# Side-chain changes in a nanobody against a Musca odorant-binding protein

Target, general odorant-binding protein 57c-like from Musca: MHFLKIVFIIVTAAALTKAKTFAEVTHNKCRRMYGLSDNETTTMTNLLATIPNDIDVRYKCYMHCIMIGWGHLDEDGRFRIEWIKEDQHLSEDHLKVLENCIERHNGIDDQCEYVFTTTICAMEGYKDLE

Starting nanobody (VHH): QVQLQESGGGLVQPGGSLRLSCAASGDVSRIDNVGWYRQSPGKQRELVATISLSSNGAHVYSVKGRFTISRENAKNAWYLQMNSLKPEDTGVYYCHAVLEDGSESWGQGTQVTVSS

In silico complex, binder last:
């Protein structure tokens, strides 16, 4: 689950020198923009796979901010699929899941909800591949 | 390194409107994100609205549809339009900035009082 690993690495980044520093700055910038404590972000990250309906809107916007910081969104706020494939080393099967989720949710205008809903869709599809 | 100052607070009747302004000075080019928080007496400071200044387009979040954040293209001012004000909106309103290194800057606060 490379997509989930990026989210977890950003919140729990402790092991890599430069990647840890960039991830920590991005995490702090994004959580402070949306008024989230470290504890709140960790708690909601842990809930993503189990009860996504309880996720706070501030955390959805935090995720959007993180995706911008990692370069996963283009200038129109849409997923940069080919970049994500390369950056996350996605298999063709994982890429197809992501593409399907993007297509299914392309009609969502709110950018925070778009990123959140597409991510949850991909997470559920990735479970079917393991 | 970045100094923030609010203006536009005051006393207003329920149903009224106020427009808060934040002026930024210092290293304003380092500001990535801006917002507004409020604090009612005895309560914790809470997010009201935020907007990205450094993303590929404006990203806007507001806790209430009655409140709208906007910004100047220069990174030196942003605003909070508050409409249909209610007594529960009473509190001290703070402008807020997050810099590119993740650090924060806060204004001194401006009092908003909604009372009949």
């Amino acid at each position: 689950m490379h997509f989930l690993k990026i989210v977890f690495i950003i919140v729990t980044a402790a092991a890599l020198t430069k990647a840890k520093t960039f991830a920590e700055v991005t995490h702090n910038k994004c959580r402070r923009m949306y008024g989230l404590s470290d504890n709140e972000t960790t708690t909601m990250t842990n809930l993503l796979a189990t009860i996504p309906n309880d996720i706070d809107v501030r955390y959805k916007c935090y995720m959007h901010c993180i995706m911008i910081g990692w370069g996963h969104l283009d200038e129109d706020g849409r997923f940069r699929i080919e970049w994500i494939k390369e950056d996350q080393h996605l298999s063709e099967d994982h890429l197809k899941v992501l593409e399907n989720c993007i297509e299914r949710h392309n009609g969502i205008d709110d950018q925070c909800e778009y990123v959140f809903t597409t991510t949850i869709c991909a997470m559920e599809g990735y479970k079917d591949l393991e | 390194q970045v100094q923030l100052q609010e203006s536009g607070g005051g006393l207003v009747q329920p149903g009224g409107s106020l427009r808060l302004s934040c002026a930024a000075s210092g290293d304003v080019s380092r500001i990535d994100n801006v917002g507004w928080y409020r604090q009612s007496p005895g309560k914790q400071r809470e997010l009201v609205a935020t907007i990205s200044l450094s993303s590929n387009g404006a990203h806007v979040y507001s806790v209430k549809g009655r409140f709208t954040i906007s910004r100047e293209n220069a990174k030196n001012a942003w605003y909070l339009q508050m409409n249909s004000l209610k007594p529960e909106d009473t509190g001290v309103y703070y402008c807020h900035a997050v810099l590119e290194d993740g650090s924060e800057s806060w204004g001194q606060g401006t009092q908003v009082t909604v009372s009949s």

The site is mostly helical, and residues are numbered sequentially along each chain, not by an antibody scheme. Target Lys29 and Arg32 form salt bridges with binder Asp32 and Glu104, respectively, and binder Val98 lies against both. Target Met33 meets binder Asn33 and Ser52, while target Tyr34 is covered by binder Leu47, Thr50 and Tyr61. Binder Tyr37 hydrogen-bonds to the target backbone at Arg32 and Gly35, and CDR2 reaches target His64 and Glu75.

All structures and effects on binding are computed, not measured. Each candidate is built from, and compared with, the best design so far, called the incumbent.

## 1. G102W

With G102W in CDR3, computed binding goes down sharply. The backbone of binder Gly102 hydrogen-bonds to target Arg32, whereas the tryptophan candidate cannot be placed reliably on the target. The indole may be hard to accommodate, but there are no dependable contacts to confirm this. The starting design remains the incumbent.

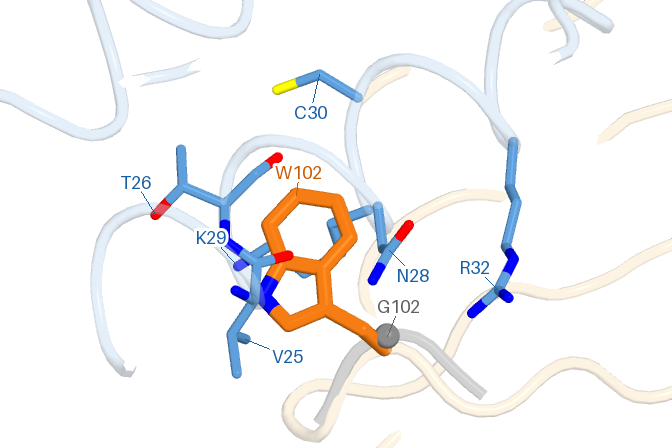
G102W laid onto the earlier pose, with the old side chain in gray, the new one in orange and target residues, including Asn28, Lys29 and Arg32, in blue. Dashes in these pictures mark polar contacts in a single prediction; the text counts only contacts that most of the models share.

## 2. S54T and G102A

Computed binding goes up when S54T in CDR2 is paired with G102A in CDR3. Binder Ala102 keeps the backbone bond to target Arg32 and adds packing against Asn28 and Lys29. Binder Thr54 reaches target Ile68, where serine had no stable partner, and binder Ser52 gains a hydrogen bond to target Tyr34. Each change adds a methyl group that may fill a small gap, but their contributions cannot be separated. Both are carried forward.

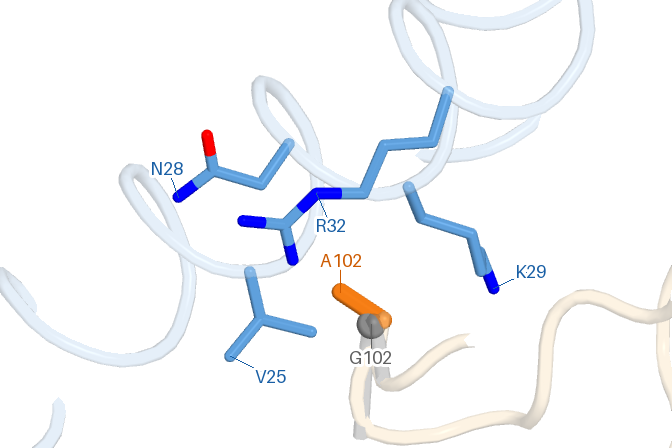
G102A beside target Val25, Asn28, Lys29 and Arg32.

## 3. N33L and A102E

Combining N33L in CDR1 with A102E sends computed binding far down. Binder Leu33 keeps target Met33 and adds Lys29, while binder Glu102 gains salt bridges to target Lys20 and Arg32 and a hydrogen bond to Asn28. Elsewhere, binder Tyr37 and Thr54 lose their packing on target Gly35 and Ile68. The new pairings may come at the expense of the wider fit, though neither change can be blamed alone. Both are discarded.

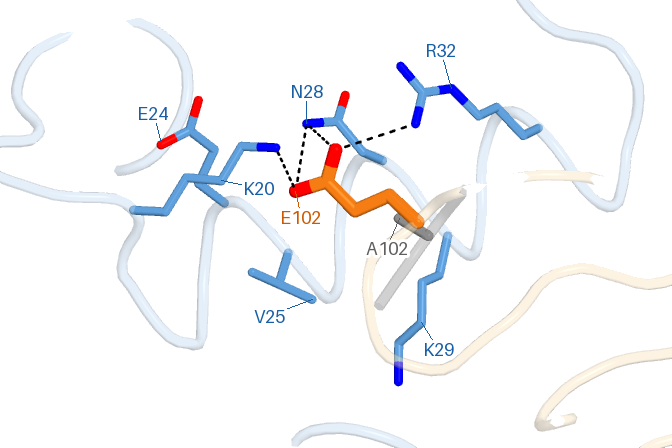
A102E with target residues including Lys20, Asn28 and Arg32.

## 4. V98Y

V98Y, in CDR3, brings computed binding down steeply and is dropped. Binder Val98 sits against target Lys29, Arg32 and Met33, whose long side chains offer nonpolar surface. The tyrosine candidate has no trustworthy bound arrangement, which suggests that this central position lacks room for a ring.

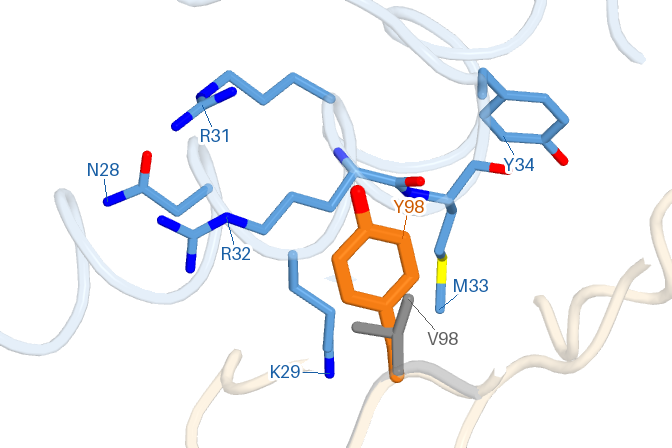
V98Y superposed on the earlier pose, near target Lys29, Arg32 and Met33.

## 5. N33G

After N33G in CDR1, computed binding goes up, and the candidate becomes the incumbent. Binder Asn33 rested against target Met33, which glycine only grazes, and the hydrogen bond from binder Ser52 to target Tyr34 disappears. These losses do not explain the gain. Removing a polar amide from beside the methionine, or freeing the backbone, may help.

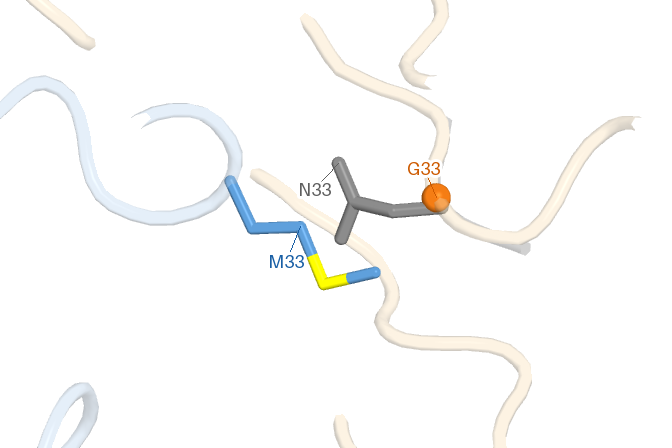
N33G next to target Met33.

## 6. A102L

Computed binding goes down a long way with A102L. Leucine keeps the alanine's contacts and adds target Val25. However, binder Tyr37 loses its hydrogen bond to the backbone of target Arg32, and binder Val98 leaves target Lys29. The branched side chain may unsettle neighboring contacts. Alanine stays.

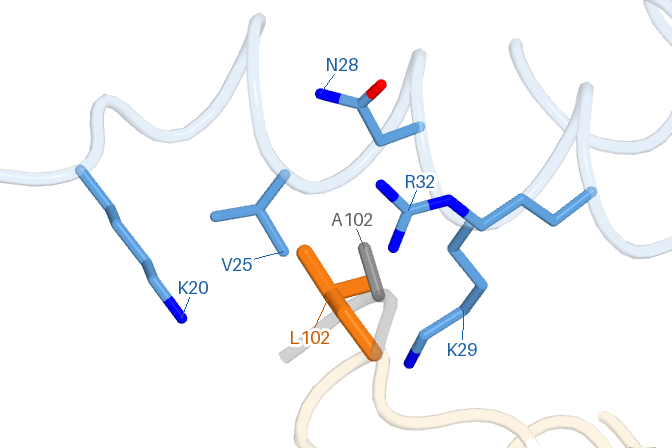
A102L among target Lys20, Val25, Asn28, Lys29 and Arg32.

## 7. D101L

D101L in CDR3 leaves computed binding about level and is not adopted. Binder Asp101 only skims target Lys20 and Val25, and leucine is similarly loose against Val25 and Lys29. Trading charge for hydrocarbon probably matters little at so peripheral a position.

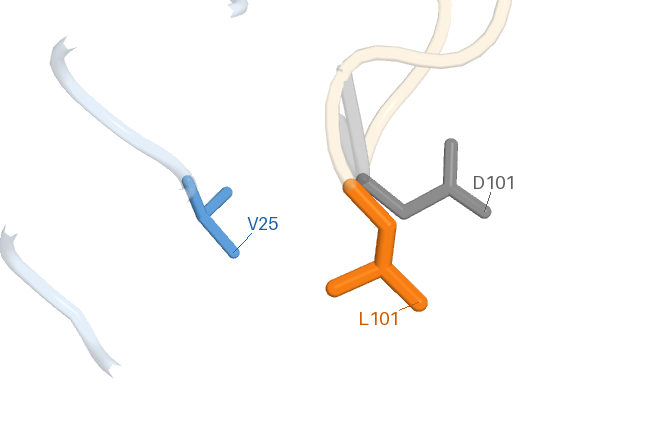
D101L near target Val25.

## 8. E100I

For E100I, also in CDR3, computed binding is essentially unchanged. Glutamate and isoleucine both make only glancing contact with target Val25 and Lys29, so no salt bridge is at stake. Binder Tyr37 loses its bond to the target Arg32 backbone and its packing on Gly35, without evident cost. The incumbent stands.

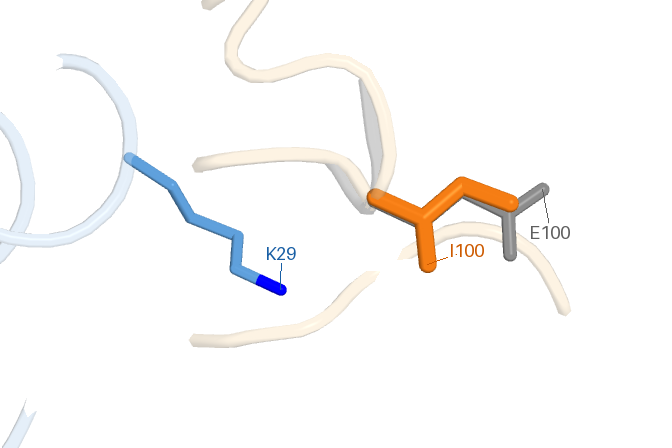
E100I near target Lys29.

## 9. S55K

Computed binding holds steady with S55K in CDR2. Binder Ser55 brushes target Ile68, whereas lysine finds no lasting partner and probably faces solvent. Contacts gained elsewhere, including binder His59 with target Gln111, bring no net benefit. Serine is retained.

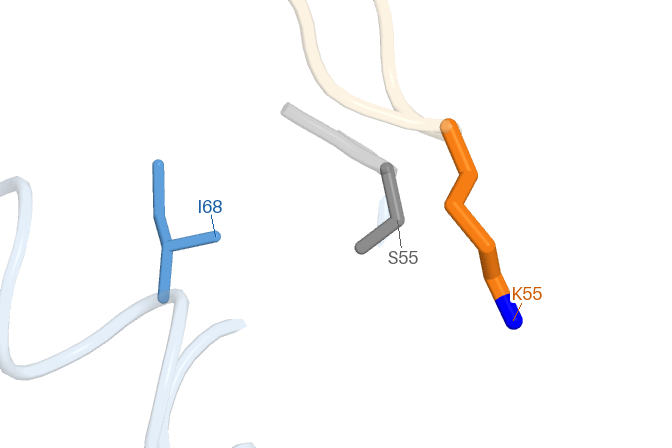
S55K beside target Ile68.

## 10. D32N

The CDR1 change D32N makes little difference to computed binding. Binder Asp32 forms a salt bridge with target Lys29, and asparagine replaces it with a hydrogen bond while preserving the packing. A neutral polar group of similar shape appears to serve about as well as the charge. The incumbent keeps aspartate.

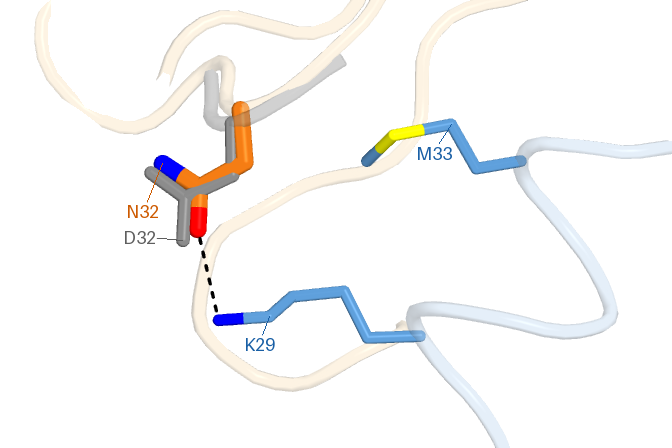
D32N with target Lys29 and Met33.

## 11. S52N

With S52N in CDR2, computed binding goes up. In the incumbent, binder Ser52 scarcely reaches target Met33 and Tyr34, but the longer asparagine settles against Met33. Better coverage of the methionine plausibly accounts for the gain, even though binder His59 gives up a hydrogen bond to target Tyr34. The change is carried forward.

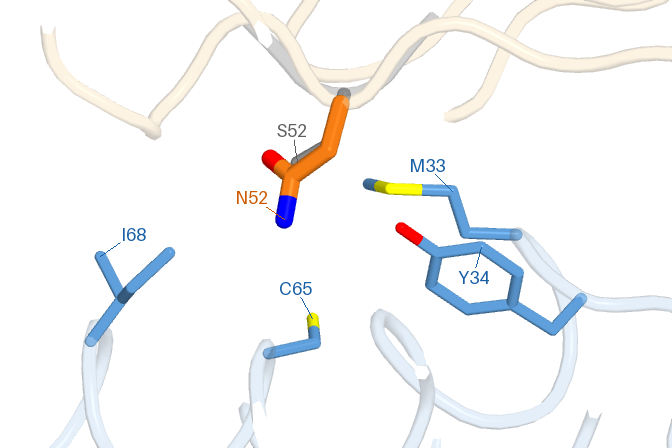
S52N among target Met33, Tyr34, Cys65 and Ile68.

## 12. A102L

A102L, now on the incumbent carrying Asn52, takes computed binding down. Here alanine already contacts target Val25, Asn28 and Lys29, so leucine adds no partner. Binder Val98 again loses target Lys29, binder Glu104 loses its salt bridge to target Arg32, and binder Asn56 loses its bond to the target Glu75 backbone. The cost seems to fall on the surrounding interface, and the change is rejected.

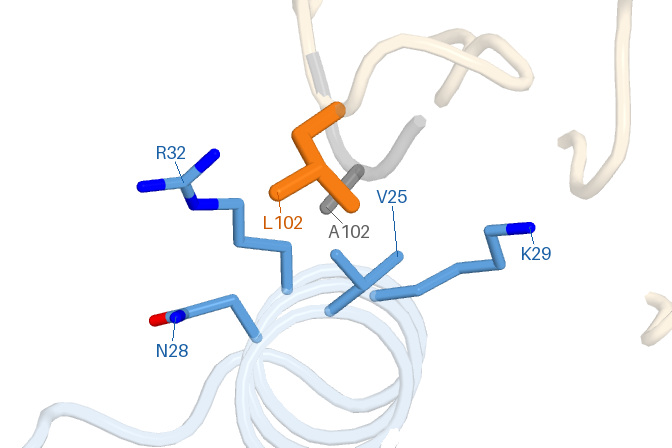
A102L against target Val25, Asn28, Lys29 and Arg32.

## 13. V98F and D101Y

When V98F and D101Y are made together in CDR3, computed binding goes down sharply. Binder Phe98 touches the same residues as valine, and Tyr101 has no consistent contact. Binder Asp32 stops packing against target Lys29, and binder Tyr37 loses its hold on target Gly35. Crowding by the ring at 98 would agree with V98Y, although this pair does not isolate it. Neither change is kept.

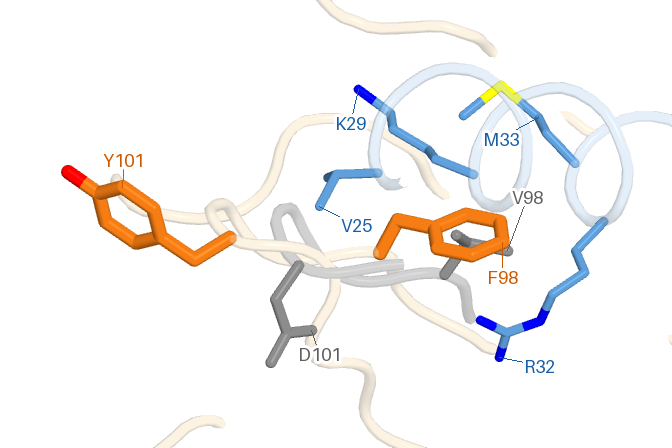
V98F and D101Y with target Val25, Lys29, Arg32 and Met33.

## 14. N52G and H59S

Computed binding goes down with the CDR2 pair N52G and H59S. Binder Gly52 gives up close packing on target Met33. Binder Ser59 hydrogen-bonds to target Tyr34 but lacks the histidine's contact with target His64 and Gln111. Bonds to the target backbone at Gly35 and Glu75 also disappear. The shorter side chains probably leave the surface less well covered, though the share of each is unknown. The incumbent is unchanged.

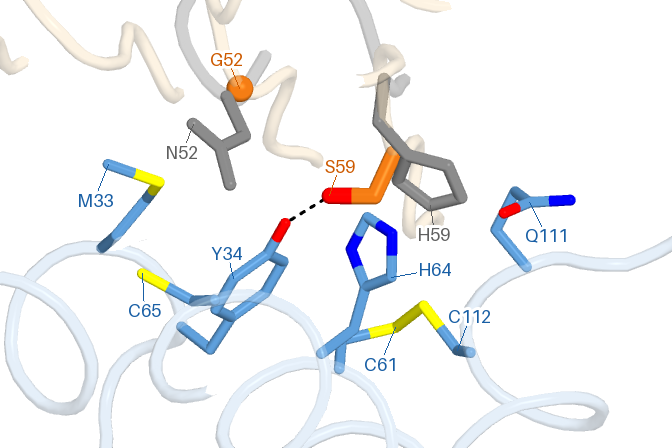
N52G and H59S with target residues including Met33, Tyr34, His64 and Gln111.

## 15. S55V

S55V leaves computed binding roughly where it was. Valine lies against target His64 and Ile68, which binder Ser55 hardly reaches. The added nonpolar contact looks suitable but yields no clear gain, consistent with the tolerance seen for lysine here. It is not carried forward.

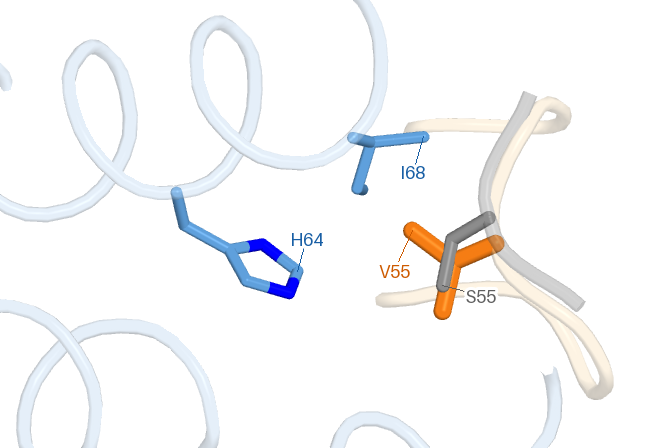
S55V beside target His64 and Ile68.

## 16. A102F

With A102F, computed binding stays about the same, so alanine remains. Phenylalanine preserves the existing contacts and extends the packing to target Lys20 and Arg32, with nothing lost elsewhere. Size alone therefore cannot explain the results for leucine and tryptophan. Shape may matter, with a flat phenyl ring able to lie along the helix.

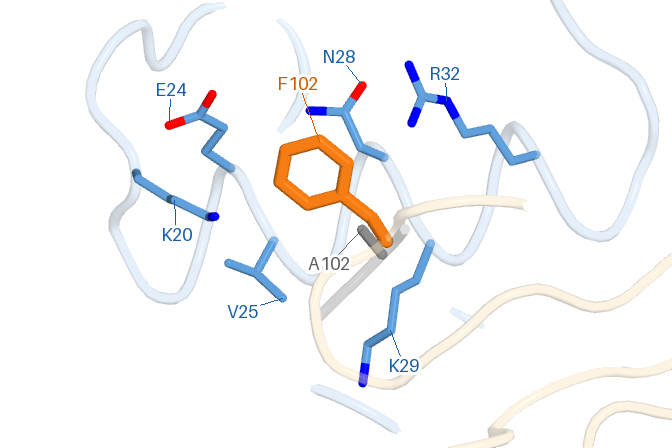
A102F with target residues including Lys20, Val25, Asn28 and Arg32.

## 17. E100Y and A102D

Together, E100Y and A102D produce no clear shift in computed binding. Binder Tyr100 stays as marginal as the glutamate it replaces. Binder Asp102 adds salt bridges to target Lys20 and Arg32 and a hydrogen bond to Asn28, while binder Asn56 loses its bond to the target Glu75 backbone. The cost of stripping water from the carboxylate may offset the new pairings. Neither change is adopted.

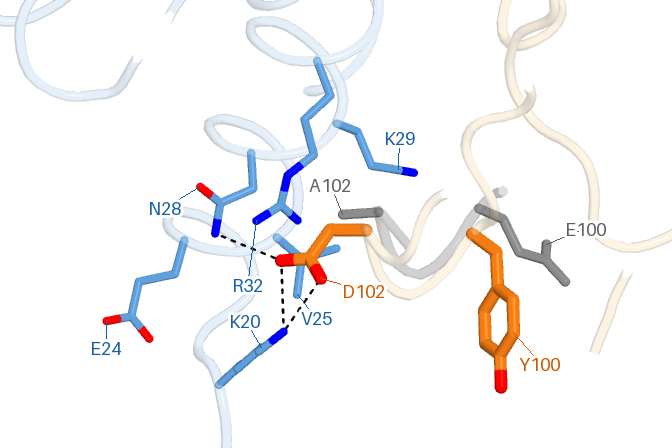
E100Y and A102D with target residues including Lys20, Asn28, Lys29 and Arg32.

## 18. T54P and A102L

Pairing T54P in CDR2 with A102L drives computed binding far down, and both are discarded. Binder Pro54 presses against target Ile68, which threonine only grazes in this incumbent, and binder Leu102 repeats the alanine's contacts. Binder Asn56 loses its bond to the target Glu75 backbone, and binder Tyr61 leaves target Arg58. Leucine alone is already unfavorable on this incumbent, and proline may add to the penalty by constraining the loop.

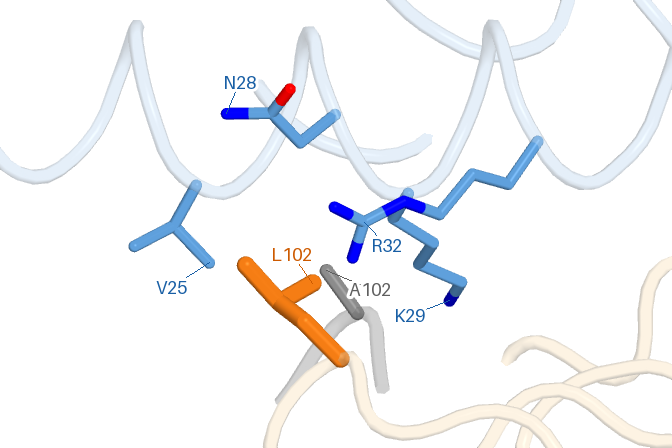
A102L alongside target Val25, Asn28, Lys29 and Arg32.

## The best design and what the target favors

Best design overall: QVQLQESGGGLVQPGGSLRLSCAASGDVSRIDGVGWYRQSPGKQRELVATINLTSNGAHVYSVKGRFTISRENAKNAWYLQMNSLKPEDTGVYYCHAVLEDASESWGQGTQVTVSS

This design carries N33G, S52N, S54T and G102A. Its computed binding is far above that of the starting nanobody, and its interface is predicted with confidence.

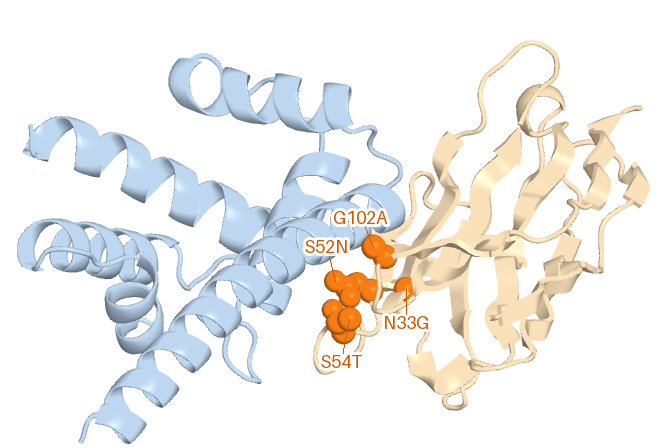
The whole final complex, with the target in pale blue, the binder in pale orange and the side chains that differ from the start as orange spheres.

The predictions favor a binder that fits closely around the target stretch from Lys29 to Gly35. Binder Asp32 and Glu104 pair with target Lys29 and Arg32, although a neutral amide serves about equally at binder position 32. Binder Tyr37 and Thr50 hydrogen-bond to the target backbone, and binder Leu47, Thr50 and Tyr61 cover target Tyr34. Binder Asn56 and His59 extend the interface to target Glu75, His64 and Gln111. Apart from Asp32, none of these binder residues is changed on its own, so their importance is inferred mainly from contacts.

The predicted gains come from modest side chains on the binder: glycine at 33, asparagine at 52 against target Met33, and threonine at 54 together with alanine at 102. Position 98 favors compact valine over the aromatic rings tried. Position 102 tolerates phenylalanine, and aspartate alongside E100Y, without improving on alanine, while single changes at 55, 100 and 101 make little difference.

The predictions argue against leucine or tryptophan at 102, rings at 98, N33L combined with A102E, and shortening 52 and 59 together. They favor preserving the close fit across the site over adding packing or salt bridges that disturb it.